User: The target is a DUF7768 domain-containing protein from Eubacteriales.

Target sequence: MKRVYICAPLSDNPNQDVIEAVRFGEYAMKECCAAPVVPHFHILMVNPKNDKETEQRKLANFSFLWMVDELWVFGDSWTDEMMEEISRAEMLKIPIKYHSDNKVKSILKKYGGILNEQCYK

Starting binder: RELTLEEIAAMARQLNRAAKTADDPDERRIARRLAKEFTRIYVAIKENGSVPPRILRRAEREYRRFYDRVLRRLQ

Predicted starting complex, target first:
Amino acid sequence: MKRVYICAPLSDNPNQDVIEAVRFGEYAMKECCAAPVVPHFHILMVNPKNDKETEQRKLANFSFLWMVDELWVFGDSWTDEMMEEISRAEMLKIPIKYHSDNKVKSILKKYGGILNEQCYK
Amino acid sequence: RELTLEEIAAMARQLNRAAKTADDPDERRIARRLAKEFTRIYVAIKENGSVPPRILRRAEREYRRFYDRVLRRLQ
């Protein structure tokens, strides 16, 4: 089973971002027979307003990136952290699979994710 | 002279930052749209090897127009 790192936004609305990341993991597992690593859960283990704890979380996420078979990027709105993950995957020669906004909308509609237009504005 | 893939990625990154931090709501909205366009161009090149040249030229013109507007506003 291919291990895939879920590369998706984690920003000002972390609860919604975690829910959507779970839906991307659900897509990977149910439709692609892949084993998703969903690093978004690490946000629940830190205080996001604490800069040192946030840096620790990013290091933790990065440590799992080295161990996956592919990086799966979701959406056309790439955060700085997502771009950093993409860049490191390229350096590590980890294959990257891109999923457009249209694909993301399809996944979230199918698995009942919290999708509304305000989240993408 | 053609934009490299690295230049396209850098432009998308710069636009995404502007989409979050610009003081003007219209600038944030325009930057968000352009960032997505450059991201889609980046992906198309990575997956298909190329994009139609007029698509890239249009995106580049929109990029220059956007930052020319920003610079005029700050004067």

Expert: All structures and binding outcomes here are computed predictions, not measurements.

User: On the binder's first helix, A9 grazes the target's M83 and R13 rests against it; R32, on the second, has no steady contact. Would A9W/R13L/R32K leave predicted binding unaffected?

Expert: No, predicted binding rises sharply. W9 lies against the target's W78, M83 and I86, L13 keeps M83, and K32 stays free. The binder's N16 gains a hydrogen bond to D80. Covering that hydrophobic patch probably helps, though no edit can be credited alone. This becomes the reference, the best design so far, on which further edits are made.

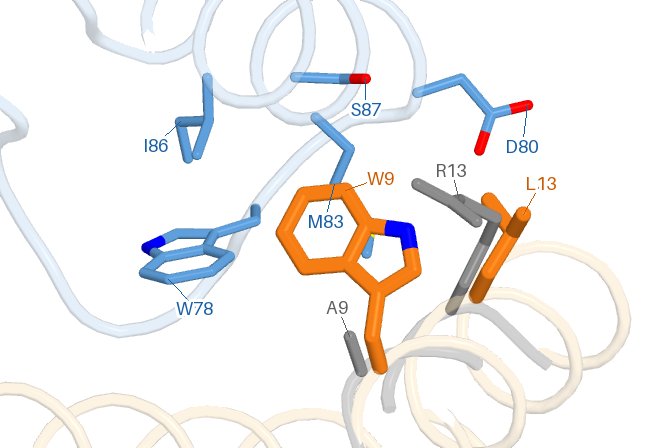
A9W and R13L near the target's W78, M83 and I86, with old side chains gray, new ones orange and target residues blue. The close-ups each come from a single predicted structure, whose polar contacts are dashed; only those that persist from model to model count as bonds in the text.

User: The binder's R17 forms a salt bridge with D80, R40 with D76 and D101, and K46 with E90. Does R17Y/R40A/K46N tighten or loosen modelled binding?

Expert: It loosens it greatly, by the look of the model, which cannot place the binder reliably. Removing positive partners for these acidic residues is a plausible cause.

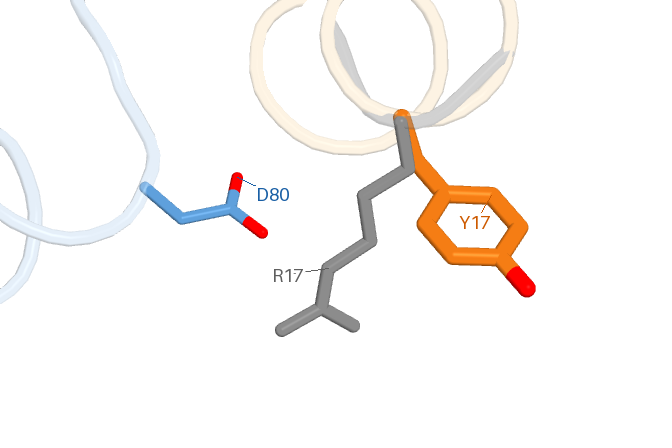
R17Y near the target's D80, overlaid on the reference pose.

User: The binder's N16 hydrogen-bonds to D80 and the backbone of W78. Predict which way N16T shifts affinity.

Expert: Upward; predicted affinity rises. T16 trades those bonds for close contact with T79, D80 and M83, while R17 loses its salt bridge. A compact, partly nonpolar side chain may fit better here. N16T joins the reference.

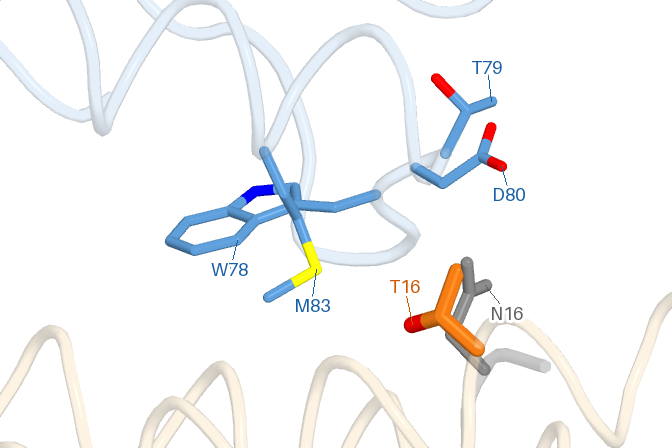
N16T beside the target's W78, T79, D80 and M83.

User: The binder's W9 touches M83 and I86, Y42 touches W78, and K36 contacts D76, hydrogen-bonds to S77 and pairs with D101. Would one expect W9I/K36T/Y42W to bind less well than the reference?

Expert: Yes, much weaker binding is predicted, with no dependable placement. Less hydrophobic cover, a lost charge or crowding near W78 could each contribute.

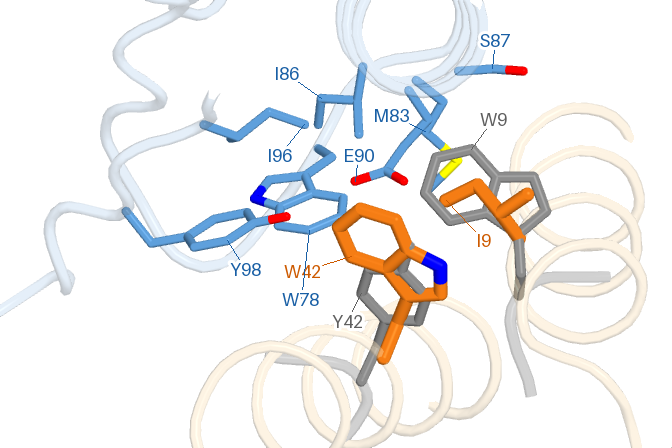
Y42W and W9I near the target's W78, M83, I86 and E90.

User: M11, in the binder's first helix, has no lasting target contact. Is it true that M11I leaves computed binding unaffected?

Expert: Yes, essentially unaffected in the prediction. I11 also stays clear of the target, which probably explains it. The reference keeps M11.

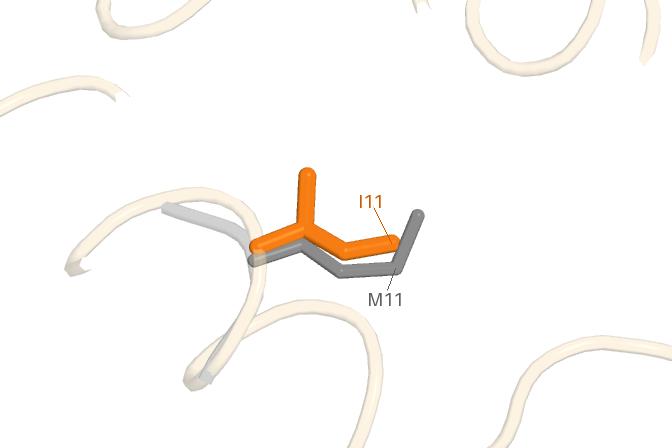
M11I, with no target residue close enough to draw.

User: The binder's R17 now only brushes D80. With R17A, is predicted binding tightened or loosened?

Expert: Greatly loosened, according to the model. A17 makes no steady contact, T16 loses D80, and the binder's K20 pairs with D80 instead. These shifts hardly explain so large a drop, though arginine's charge may matter even without a stable bridge.

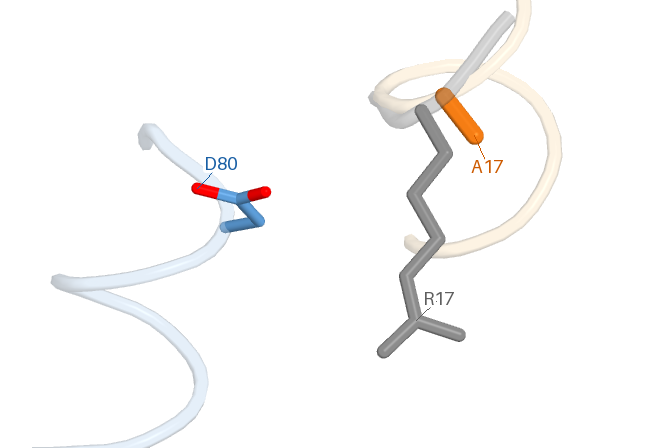
R17A near the target's D80.

User: The binder's L13 touches M83, K36 engages D76, S77 and D101, and T39 on helix two meets D76 and W78. Which way does L13M/K36I/T39V move computed affinity?

Expert: Steeply downward in the prediction, leaving the binding geometry uncertain. Losing a charge and a hydroxyl beside acidic residues may be responsible, but the edits are not separated.

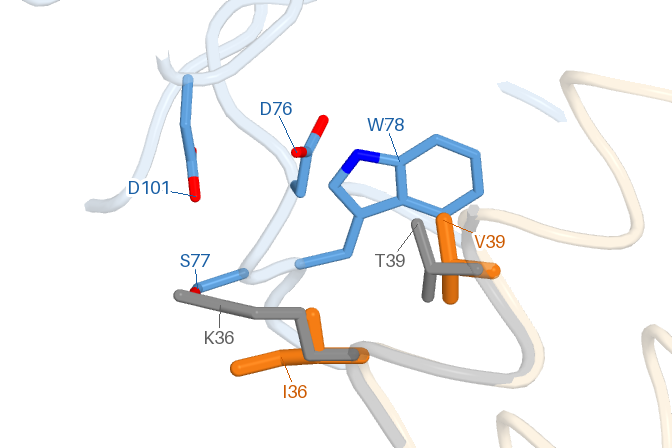
K36I and T39V near the target's D76, S77, W78 and D101, overlaid on the reference pose.

User: A12, on the binder's first helix, just reaches M83. Is A12M expected to bind less well than the reference?

Expert: No, comparable binding is predicted. M12 meets W78 and M83, but T16 loses D80 and M83, and K36 its bond to S77. Gains and losses may cancel, and A12 stays.

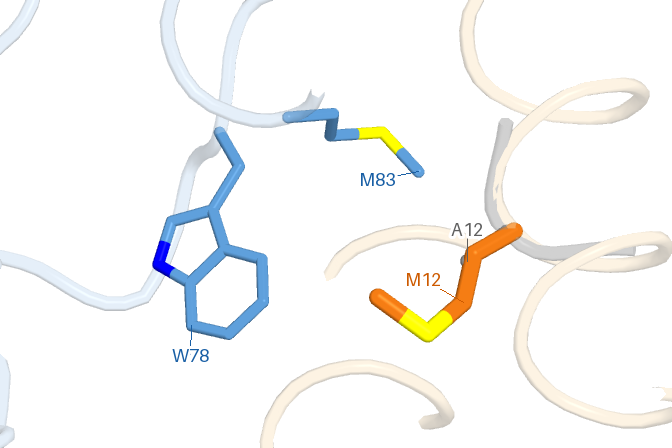
A12M beside the target's W78 and M83.

User: The binder's T39 sits against D76 and W78, Y42 against W78, and E47 skims Y98. Would T39G/Y42L/E47K leave modelled binding unaffected?

Expert: No, predicted binding drops heavily, and no trustworthy arrangement emerges. Smaller side chains may uncover W78, and glycine can destabilize a helix.

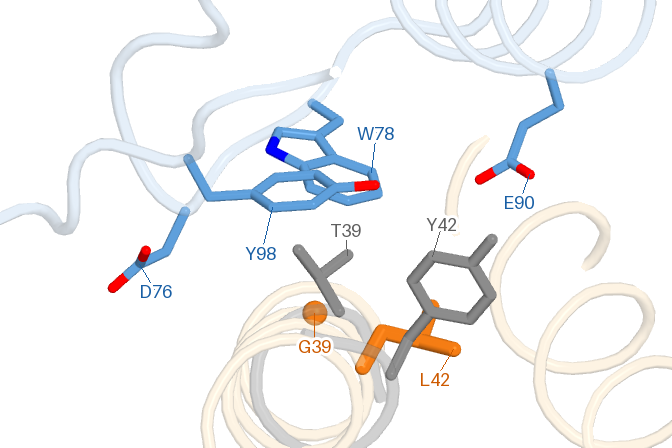
Y42L and T39G near the target's D76, W78, E90 and Y98, overlaid on the reference pose.

User: Back at the binder's A12, which grazes M83, does A12K tighten or loosen predicted binding?

Expert: It appears to loosen it greatly in the model. K12 reaches W78 and M83, while T16 loses T79, D80 and M83. Since methionine is tolerated, a charge against this hydrophobic patch seems a likelier problem than length.

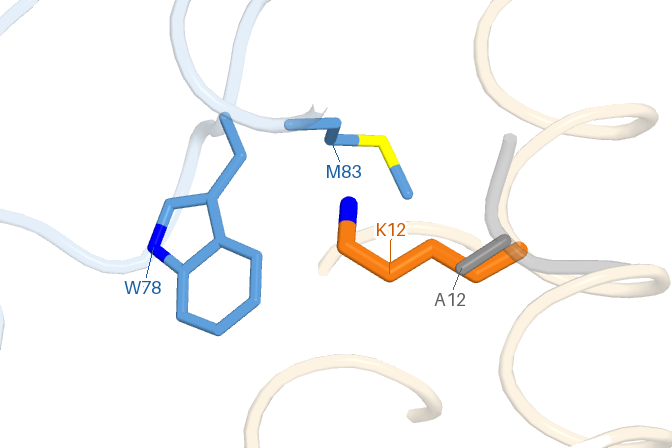
A12K beside the target's W78 and M83.

User: The binder's K36 touches D76, bonds to S77 and pairs with D101. Predict the direction for K36R.

Expert: Neither; computed affinity is about the same. R36 keeps D76 and the D101 salt bridge without the S77 bond, suggesting that the charge matters more. The reference retains K36.

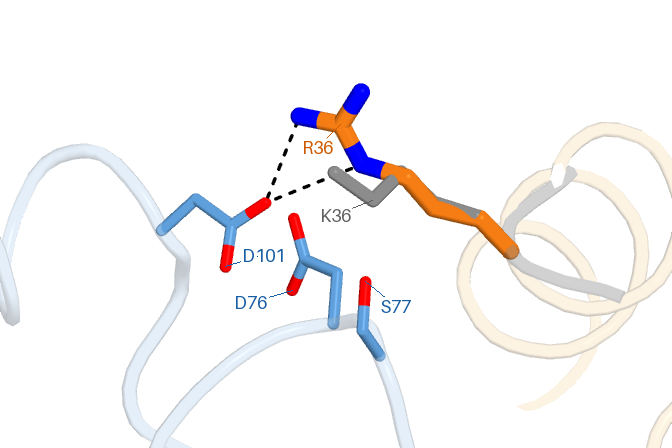
K36R among the target's D76, S77 and D101.

User: V43, on the binder's second helix, nestles against W78 and Y98. Is V43A predicted to bind less well than the reference?

Expert: Yes, far weaker binding is predicted. A43 keeps Y98 but loses W78, and T16 and K36 each shed a contact. R17 regains its D80 bridge and E47 bonds to Y98's backbone, apparently without compensating. Valine probably fills a space between the aromatic rings that alanine cannot.

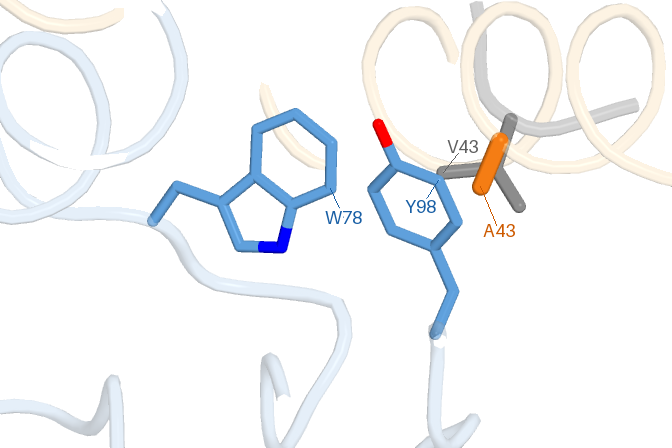
V43A beside the target's W78 and Y98.

User: The binder's L13 rests on M83. Is modelled binding indifferent to L13E?

Expert: No, predicted binding drops. E13 still touches M83, but T16 loses D80. A negative charge close to D80 is probably unwelcome.

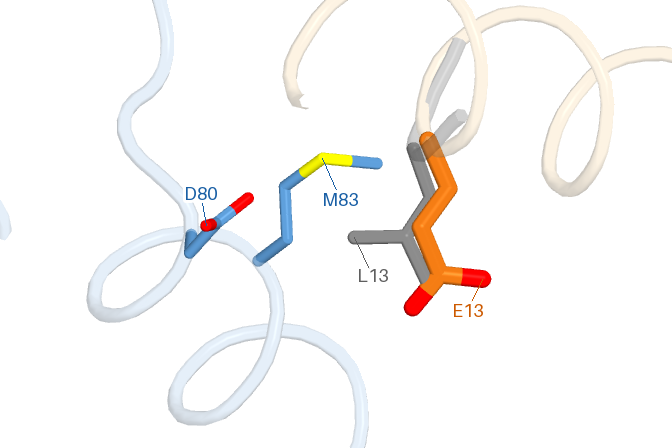
L13E near the target's D80 and M83.

User: The binder's T16 contacts T79, D80 and M83, T39 contacts D76 and W78, and E47 brushes Y98. With T16W/T39F/E47Y, is computed binding tightened or loosened?

Expert: Much loosened in the prediction, with no credible docking position. Large rings may crowd the places that the threonines occupy, though the individual effects are unknown.

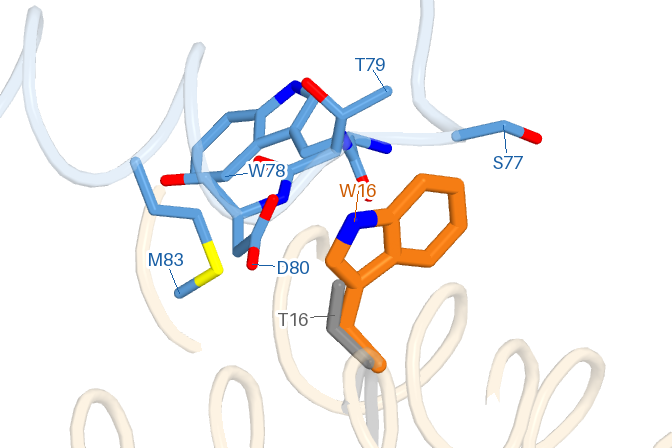
T16W near the target's W78, T79, D80 and M83, overlaid on the reference pose.

User: A35, on the binder's second helix, makes no steady contact. Which way does A35H shift predicted affinity?

Expert: Upward; affinity is expected to rise. H35 lies against S77 and W78 and hydrogen-bonds to W78's backbone. T16 now bonds to that backbone too, giving up T79 and M83; W9 gains W78, and K36 loses S77. Histidine seems to supply both a contact surface and a polar partner for this loop. A35H enters the reference.

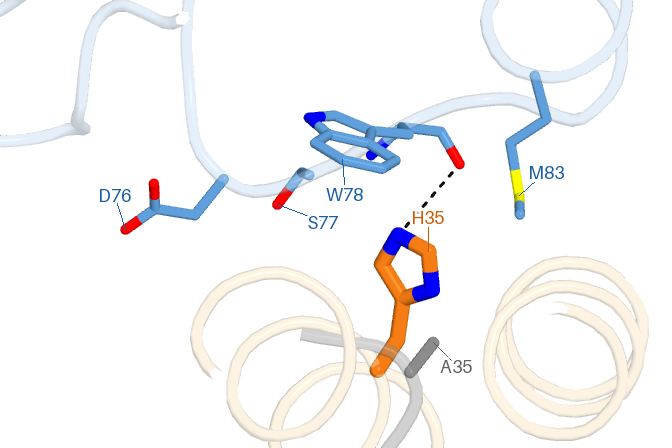
A35H near the target's D76, S77, W78 and M83.

User: The binder's L3 lies in a loop without target contacts. T16 bonds to W78's backbone, while T39 bonds to D76's backbone and touches W78. Would one expect L3P/T16L/T39V to bind less well than the reference?

Expert: Yes, weaker binding is predicted. P3 stays free, L16 touches T79 and D80, and V39 touches D76 and W78. R17 and K20 bridge to D80 and E47 meets Y98, while L13 loses D80. Removing the hydroxyls that bond to the target's backbone may outweigh those gains.

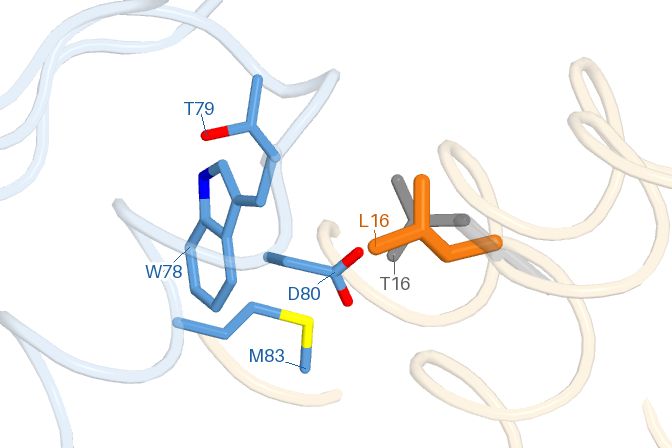
T16L beside the target's W78, T79, D80 and M83.

User: The binder's H35 engages S77 and W78, K36 engages D76 and D101, and V43 meets W78 and Y98. Is it true that H35L/K36Y/V43F leaves predicted binding unaffected?

Expert: No, computed binding falls sharply, and the binder's placement is unresolved. The variant removes hydrogen-bonding ability at 35 and charge at 36, and may overfill the space at 43.

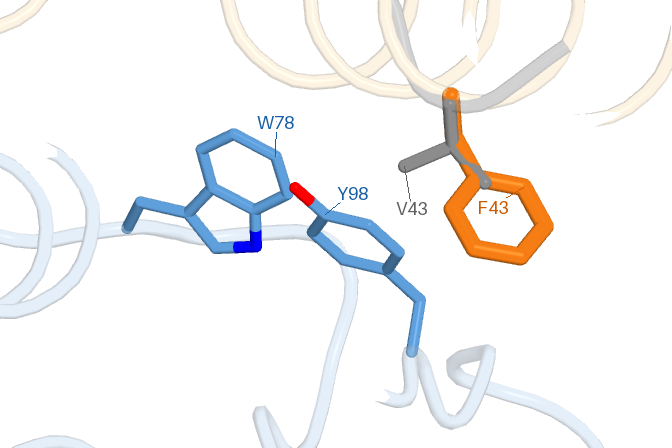
V43F near the target's W78 and Y98, overlaid on the reference pose.

User: The binder's L13 now touches both D80 and M83. Does L13K tighten or loosen predicted binding?

Expert: Seemingly neither, in the model. K13 keeps only M83, and R17 regains its D80 bridge. Lysine's carbon chain may stand in for leucine, with a charge that suits D80 better than glutamate's does. L13 stays.

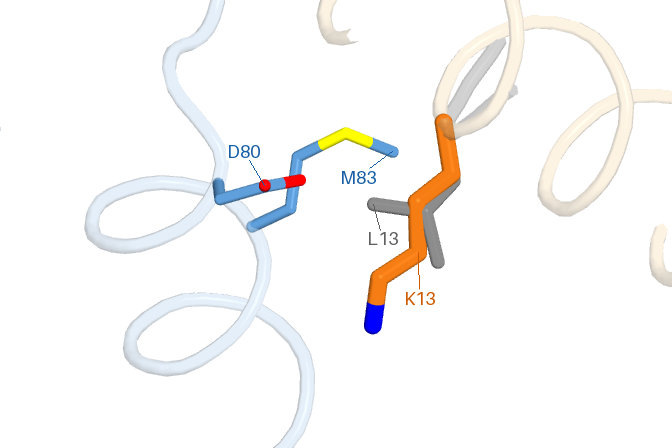
L13K near the target's D80 and M83.

User: Which design is best overall, and what does this target want?

Expert: The best carries A9W/R13L/N16T/R32K/A35H. It has a confidently modelled interface and is predicted to bind far better than the start.

Final binder: RELTLEEIWAMALQLTRAAKTADDPDERRIAKRLHKEFTRIYVAIKENGSVPPRILRRAEREYRRFYDRVLRRLQ

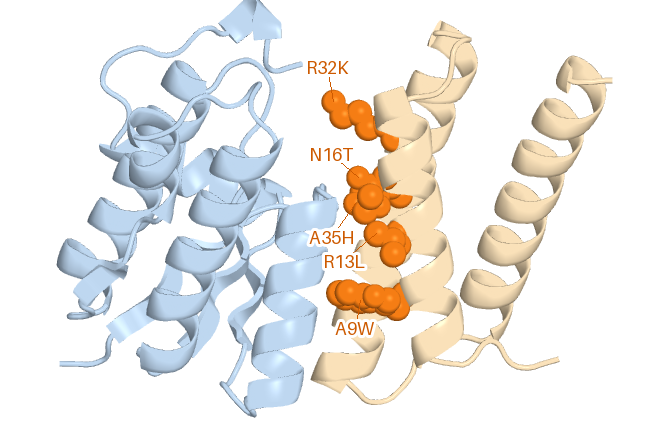
The final complex, with the target pale blue, the binder pale orange and side chains that differ from the start as orange spheres.

The predictions favor surrounding the target's W78 and covering M83, I86 and Y98. On the binder, that means tryptophan at 9, leucine or lysine at 13, tyrosine at 42 and valine at 43, although 9 and 42 change only alongside other edits. They also favor hydrogen bonds to the backbone of the target's D76–W78 loop, from histidine at 35 and threonines at 16 and 39.

Positive side chains appear to suit the acidic rim: arginine at 17 near D80, lysine or arginine at 36 for D101, and, on evidence from combined edits, R40 for D76 and D101 and K46 for E90.

The predictions argue against alanine at 17 or 43, lysine at 12 and glutamate at 13, and, less certainly, against bulky rings at 16, 39 and 43 or losing the threonine hydroxyls.